Client: The target is a DUF4248 domain-containing protein from Bacteroides: MIKVEKEVSNDYIIKGFKHFTQLATEYFQGHPDCNAARKRMRDTIDANLQLKAELTAASYTEHTTLLSPKMQQIIWAHWGPPIISLSENHANESDNKRI

The starting antibody Fv, numbered sequentially along each chain, is: VH: DVQLQESGPSLVKPSQTLSLTCSVTGDSITDTEWSWIRKFPGNRLEYMGYVFYLGLTYYNPSLKSRISITRDTSKNQYYLDLNSVTTEDTATYYCANSKLKYWGQGTLVTVSA VL: DIVLTQSPATLSVTPGNSVSLSCRASQSVLNALHWYQQKSHESPRLLIKFARNRISGIPSRFSGSGSGTDFTLSINSVETEDFGMYFCQQSLNDVYTFGGGTKLEIK

In silico complex, binder last:
């Protein structure tokens, strides 16, 4: 039986710029709203001096709302990719997914 | 092929400074995180801290007033200094790199009067 | 600090059988959870990074699963060379922490 988890990890790719809030809700899926997920993500970045330094060198600031591909790669190197189901992503997210 | 090797005294008296050297071959220490970890009797591991290429250091809060991690890139070495040791600092000390993939052999340091 | 609780503390197994080792985090560490093996008189050896990514050279009988707070290391068909200590470690923030370990021993 093929594990869905492995398929999702293998299919996650960085496709140009991404909104900070969208990535935050992908990483922190248990939060009641987008503001909570965004705050959790900024706080978690601030708690990792190496991650914050690498992001800052890529022009990240506390006001950044649009993440460059480089910023996304840096985050991925520290946290791994967010978990996204491959079957759901192909059917639903290609059409009309909003966060 | 990255190799790390710890060196320094195996016996240190209480109140003295424990000083260890990690010598690195097969990679330059200028570009990544370089760490110290210790293992107490009873198999408890403690991350002690790192030095990173931007001059950043991180020290475990439990050790912050006593620990210093420095490096000499011309020798490709980095160092641990732990001040004011007690018998509770007796442990095997490891250097490690690259998200803790490569580890030295470890060196047992005993703190005893 | 993020506390990692490993269970069981000791696991006795007959070679050929399969086992699962648990690591639970006091708060979500996303997928920033890594597994190490340490045999007597050796340095820790990284087995799995980011919850499930096996390191090159690690036998396929080792696998990792989980995310967030609950993680599992599975060893299918344990071999005699697998006995020793197993540690989980989180790297979500600078305060890297290790679990207390699970000792895998022969039954």
């Amino acid at each position: 039986m093929i594990k869905v988890e492995k398929e999702v990890s293998n299919d996650y790719i960085i496709k140009g710029f991404k909104h900070f809030t969208q990535l935050a809700t992908e990483y922190f899926q248990g939060h009641p709203d987008c503001n909570a997920a965004r705050k959790r993500m900024r706080d978690t970045i601030d708690a990792n001096l190496q991650l914050k330094a690498e992001l800052t060198a890529a022009s990240y600031t506390e006001h950044t709302t649009l993440l460059s591909p480089k910023m996304q790669q840096i985050i991925w190197a520290h946290w791994g990719p967010p978990i996204i189901s491959l079957s759901e992503n192909h059917a639903n997210e290609s059409d009309n997914k909003r966060i | 092929d990255v190799q790390l090797q710890e060196s320094g005294p195996s016996l240190v008296k209480p109140s003295q400074t424990l000083s260890l050297t990690c010598s690195v071959t097969g990679d330059s220490i200028t570009d990544t995180e370089w760490s110290w970890i210790r293992k107490f009797p009873g198999n408890r591991l403690e991350y002690m801290g790192y030095v990173f290429y931007l001059g950043l250091t991180y020290y475990n809060p439990s050790l912050k007033s006593r620990i210093s991690i420095t490096r000499d890139t011309s020798k490709n070495q980095y160092y641990l200094d732990l001040n004011s040791v007690t018998t509770e600092d007796t442990a095997t000390y490891y250097c490690a790199n690259s998200k803790l993939k490569y580890w030295g052999q470890g060196t047992l340091v005993t703190v005893s009067a | 600090d993020i506390v990692l609780t490993q269970s069981p503390a000791t696991l006795s197994v007959t070679p050929g059988n399969s086992v699962s080792l648990s690591c639970r985090a006091s708060q979500s560490v996303l997928n920033a959870l890594h597994w190490y093996q340490q045999k007597s008189h050796e340095s820790p050896r990284l087995l799995i990074k980011f919850a499930r990514n096996r390191i090159s050279g690690i036998p396929s009988r080792f696998s990792g699963s989980g995310s967030g707070t609950d993680f599992t290391l599975s060893i299918n068909s344990v071999e005699t060379e697998d006995f020793g200590m197993y540690f989980c470690q989180q790297s979500l923030n600078d305060v890297y922490t290790f679990g207390g370990g699970t000792k895998l021993e022969i039954k």

Consultant: Every structure and outcome here is a computed prediction, with no measured affinity behind it.

Client: The first round puts valine in place of H:Leu54 and methionine in place of L:Ala32. What happens?

Consultant: The modelled interface deteriorates. H:Leu54 only grazes target Ala53, and L:Ala32 target His78 and Trp79. The variant has no reliable placement, and neither replacement can be blamed alone.

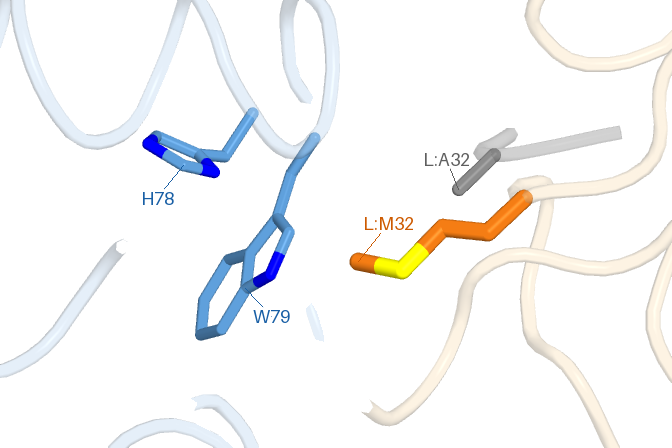
Methionine in place of L:Ala32 near target His78 and Trp79, with the old side chain gray, the new orange and the target blue. Each close-up shows one of several predicted models, with close polar atoms joined by dashes; the text goes by what most predictions agree on, which may be fewer bonds.

Client: What about leucine in place of H:Lys99, in CDR-H3?

Consultant: It is strongly disfavored. The lysine just brushes target Gln50 and His78, yet with leucine the pose becomes uncertain. Such light contacts don't explain the loss.

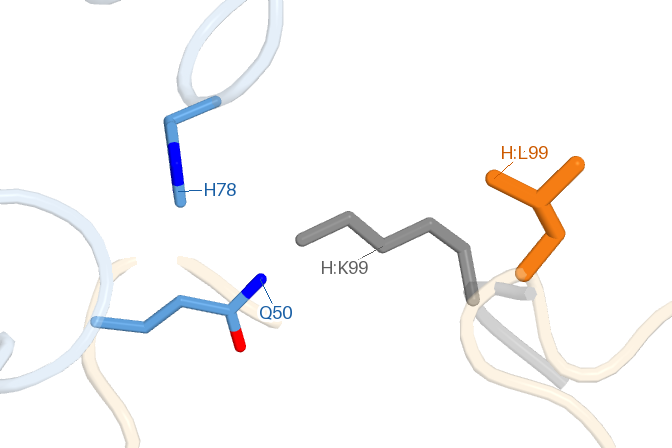
Leucine in place of H:Lys99, overlaid on the earlier pose, with target Gln50 and His78.

Client: And methionine in place of L:Asp94, in CDR-L3?

Consultant: That is predicted to weaken binding greatly, and no dependable pose emerges. The aspartate shares a backbone hydrogen bond with target Ala47, rests against Asn48 and Leu49, and bonds through its side chain to Leu49's backbone. Methionine probably lacks the polarity for that last job.

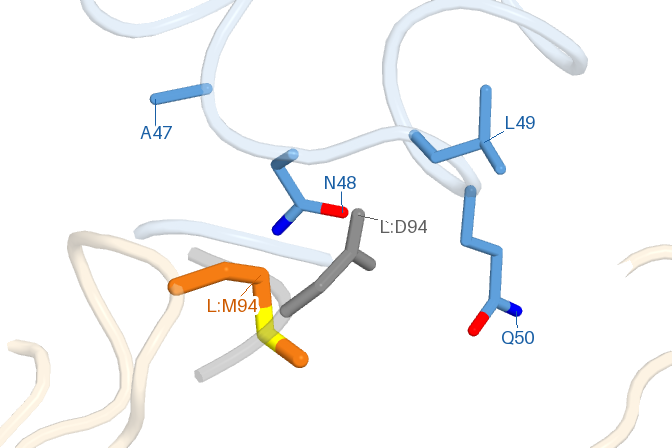
Methionine in place of L:Asp94, with target Ala47 through Gln50.

Client: Asparagine in place of L:Leu92?

Consultant: Far inferior by the score. The leucine nestles against target Thr44 and Trp79 while its backbone bonds to Asn48. Asparagine leaves the complex poorly defined, suggesting that this spot needs a hydrophobic side chain.

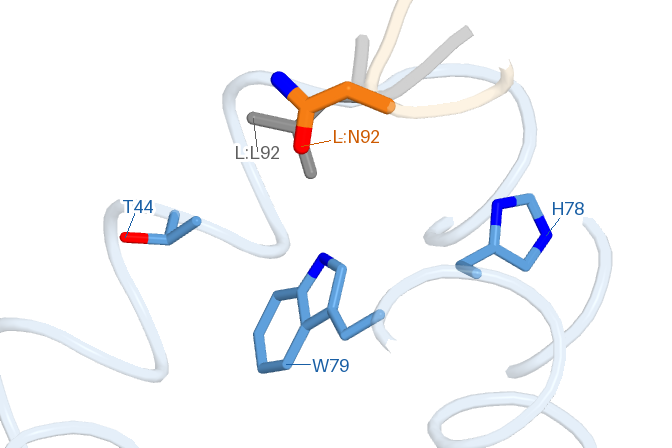
Asparagine in place of L:Leu92, with target Thr44, His78 and Trp79.

Client: How does isoleucine fare in place of both H:Phe52 and H:Lys99?

Consultant: The modelled interface deteriorates sharply. The phenylalanine lies against target Gln50 and Glu54, while the variant has no trustworthy pose. Losing H:Lys99 again might suffice, but the effects can't be separated.

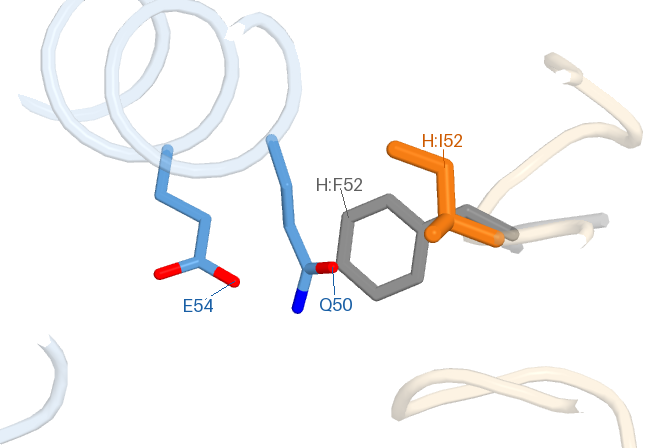
Isoleucine in place of H:Phe52, overlaid on the earlier pose, with target Gln50 and Glu54.

Client: Glutamate in place of L:Arg52, in CDR-L2?

Consultant: The calculation heavily disfavors it. The arginine forms a salt bridge with target Glu5, so reversing the charge plausibly turns attraction into repulsion. No convincing placement remains.

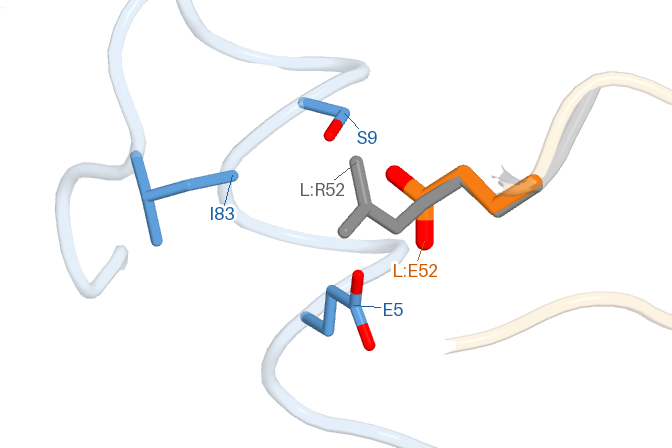
Glutamate in place of L:Arg52, overlaid on the earlier pose, with target Glu5, Ser9 and Ile83.

Client: Next is threonine in place of H:Phe52, with leucine in place of L:Phe50.

Consultant: The modelled interface improves, and this pair becomes the current lead. Threonine gives up target Glu54 and only skims Gln50; leucine keeps Trp79 and Gly80 but leaves His78. The pose shifts, and L:Asn31 gains a backbone hydrogen bond with Trp79. Smaller side chains may let the antibody settle differently, though neither earns the credit alone.

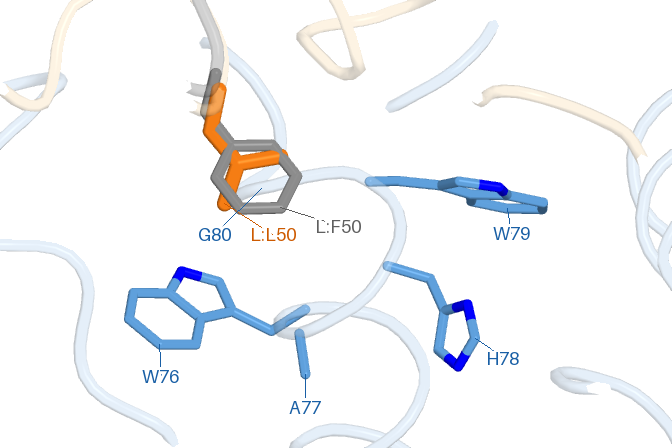
Leucine in place of L:Phe50, with target Trp76 through Gly80.

Client: Then tyrosine in place of the new H:Thr52?

Consultant: It is inferior to the current lead by the score. Tyrosine makes fuller contact than threonine, against target Gln50 and Ala53, so lost contact here isn't the explanation. Perhaps a bulky ring suits the shifted pose less well.

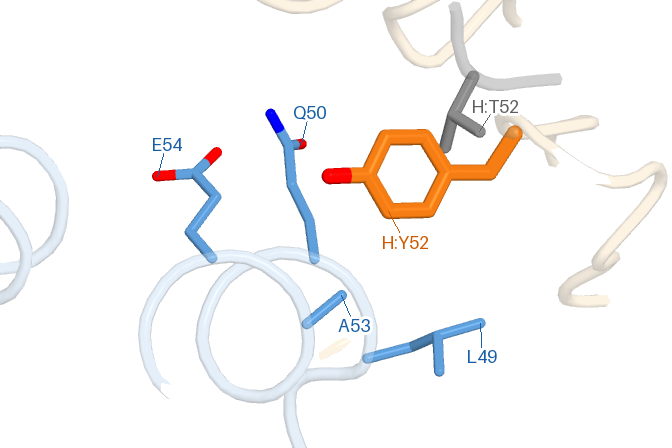
Tyrosine in place of H:Thr52, with target Leu49, Gln50, Ala53 and Glu54.

Client: Glutamine in place of L:Asp94?

Consultant: The score is essentially level, so the current lead keeps aspartate. Glutamine preserves the hydrogen bonds to target Ala47 and Leu49 but no longer leans on Leu49, while L:Ser91 gains a backbone bond to Asn48. Set beside methionine, this suggests that hydrogen bonding matters more than charge.

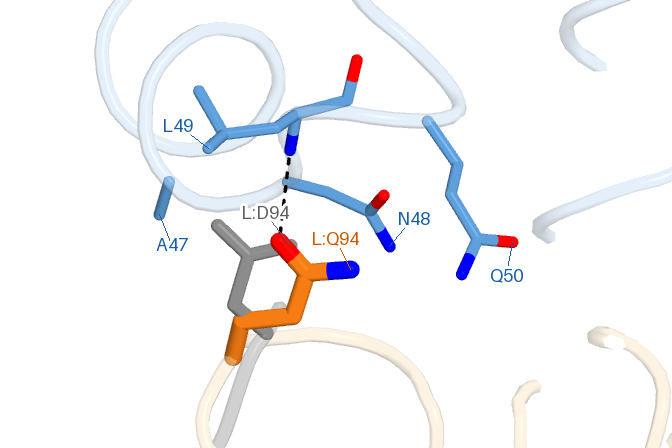
Glutamine in place of L:Asp94, with target Ala47 through Gln50.

Client: What of tyrosine in place of L:Leu30 and arginine in place of L:Leu92?

Consultant: Together they are predicted to weaken binding severely, leaving the pose unresolved. L:Leu30 sits against target Tyr27, Phe28 and Trp79, and L:Leu92 shares that tryptophan. Larger, more polar side chains may fit this aromatic patch poorly, though either could be responsible.

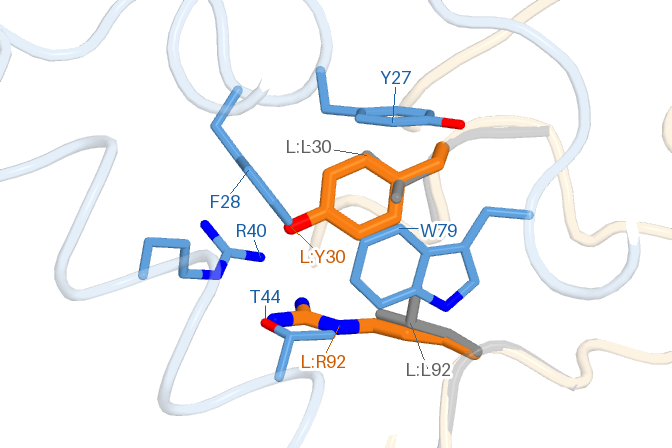
Tyrosine in place of L:Leu30 and arginine in place of L:Leu92, overlaid on the earlier pose, with target Tyr27, Phe28, Arg40, Thr44 and Trp79.

Client: Proline in place of L:Leu92?

Consultant: The modelled interface deteriorates badly. Proline loses target Thr44 and the backbone bond to Asn48, scarcely reaching Asn48 or Trp79. The pose moves, and L:Asn31 loses its Trp79 bond, although L:Ser91 bonds to Asn48 and L:Asp94 settles against Ala47. Being nonpolar seems insufficient without leucine's reach.

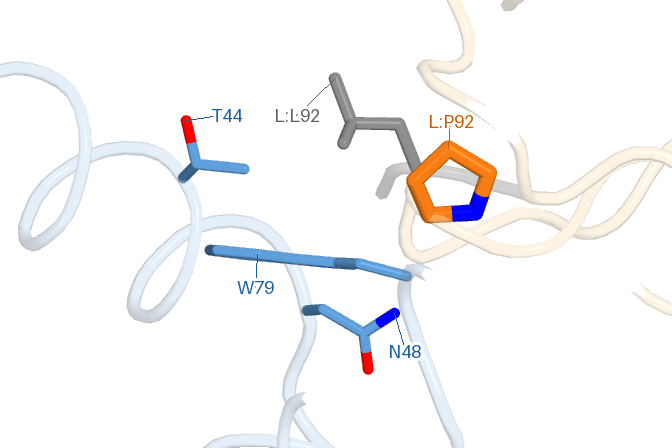
Proline in place of L:Leu92, with target Thr44, Asn48 and Trp79.

Client: Lysine in place of L:Tyr96, in CDR-L3?

Consultant: The calculation favors it, and it joins the current lead. Neither residue contacts the target consistently, but the pose shifts and H:Thr52 now meets target Leu49. The benefit is presumably indirect.

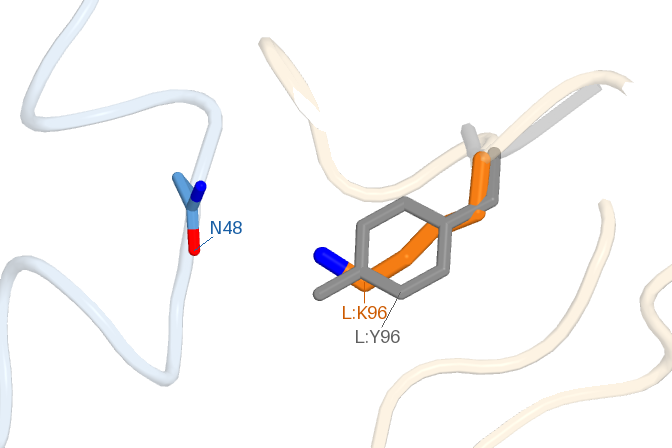
Lysine in place of L:Tyr96 near target Asn48, with the old binder overlaid on the new pose.

Client: Arginine in place of L:Asn31, in CDR-L1?

Consultant: This is predicted to strengthen binding and is carried forward. The backbone bond with target Trp79 stays. Asparagine's bond to Pro81's backbone and its contact with Ile84 give way to arginine lying along Pro81 and Ile83, whose nonpolar surfaces may suit its long stem. H:Tyr53 also gains contact with target Glu54.

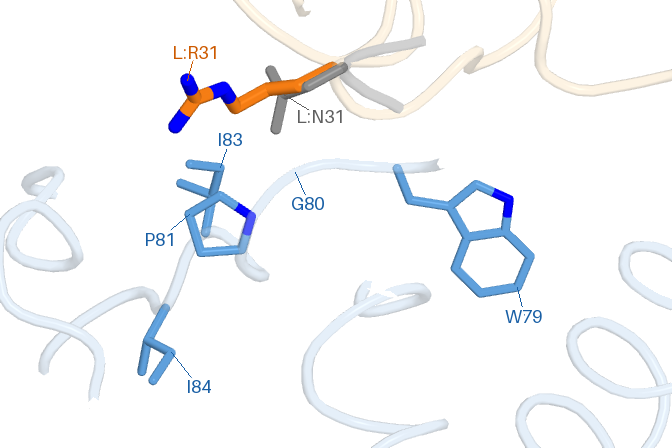
Arginine in place of L:Asn31, with target Trp79, Gly80, Pro81, Ile83 and Ile84.

Client: Serine in place of H:Tyr53, with glycine in place of H:Ser98?

Consultant: The score hardly moves, and the current lead stands. Serine keeps the backbone bond to target Gln50 and adds a side-chain bond there, but gives up tyrosine's bond to Ala53 and its contact with Ala53 and Glu54. H:Leu54 picks up target Ala53, and L:Ser67 Ile83, so gains may offset losses. Neither residue at H:98 engages the target steadily.

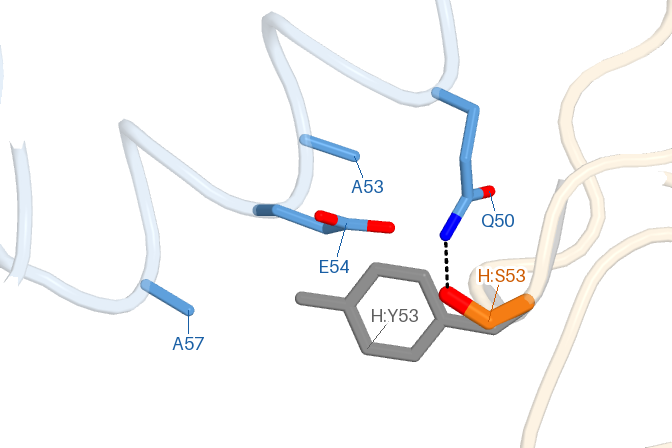
Serine in place of H:Tyr53, with target Gln50, Ala53, Glu54 and Ala57.

Client: Histidine in place of H:Tyr50, in CDR-H2?

Consultant: It is disfavored. The tyrosine rests on target Gln50 and hydrogen-bonds to the backbone of Leu49 and Gln50. Histidine, probably too short, holds no lasting contact, and L:Ser91 loses its bond to Asn48.

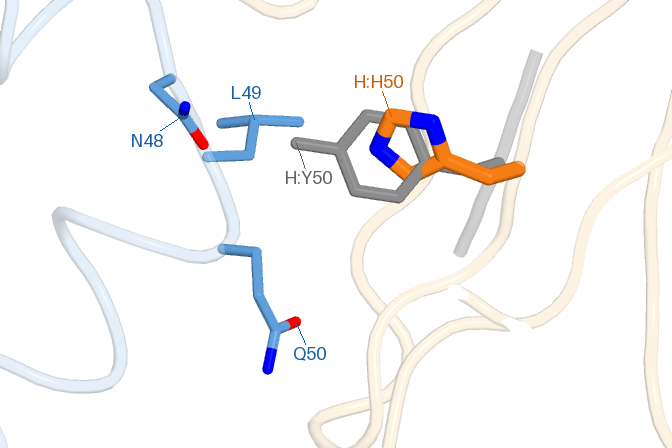
Histidine in place of H:Tyr50, with target Asn48, Leu49 and Gln50.

Client: Which design is best overall?

Consultant: The one carrying H:Thr52, L:Arg31, L:Leu50 and L:Lys96, which is far superior to the start by the score and has a confidently predicted interface: VH: DVQLQESGPSLVKPSQTLSLTCSVTGDSITDTEWSWIRKFPGNRLEYMGYVTYLGLTYYNPSLKSRISITRDTSKNQYYLDLNSVTTEDTATYYCANSKLKYWGQGTLVTVSA VL: DIVLTQSPATLSVTPGNSVSLSCRASQSVLRALHWYQQKSHESPRLLIKLARNRISGIPSRFSGSGSGTDFTLSINSVETEDFGMYFCQQSLNDVKTFGGGTKLEIK

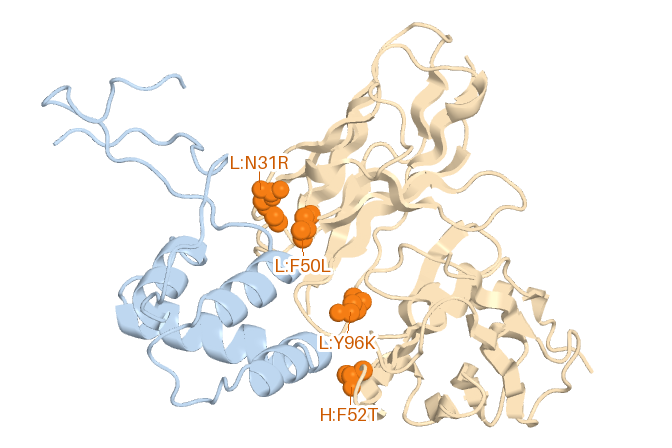
The final complex, with the target pale blue, the binder pale orange and side chains differing from the start as orange spheres.

Client: So what does this target want?

Consultant: The predictions favor leucines at L:30, L:50 and L:92 around target Trp79, with L:Arg31 bonding to its backbone and covering Pro81 and Ile83. Along target Ala47 to Gln50, they favor hydrogen bonds from the CDR-L3 backbone, aspartate or glutamine at L:94, and tyrosine at H:50. They prefer threonine to tyrosine at H:52, and lysine to tyrosine at L:96.

They argue against asparagine or proline at L:92, methionine at L:94, histidine at H:50, an acid at L:52 and an aliphatic residue at H:99.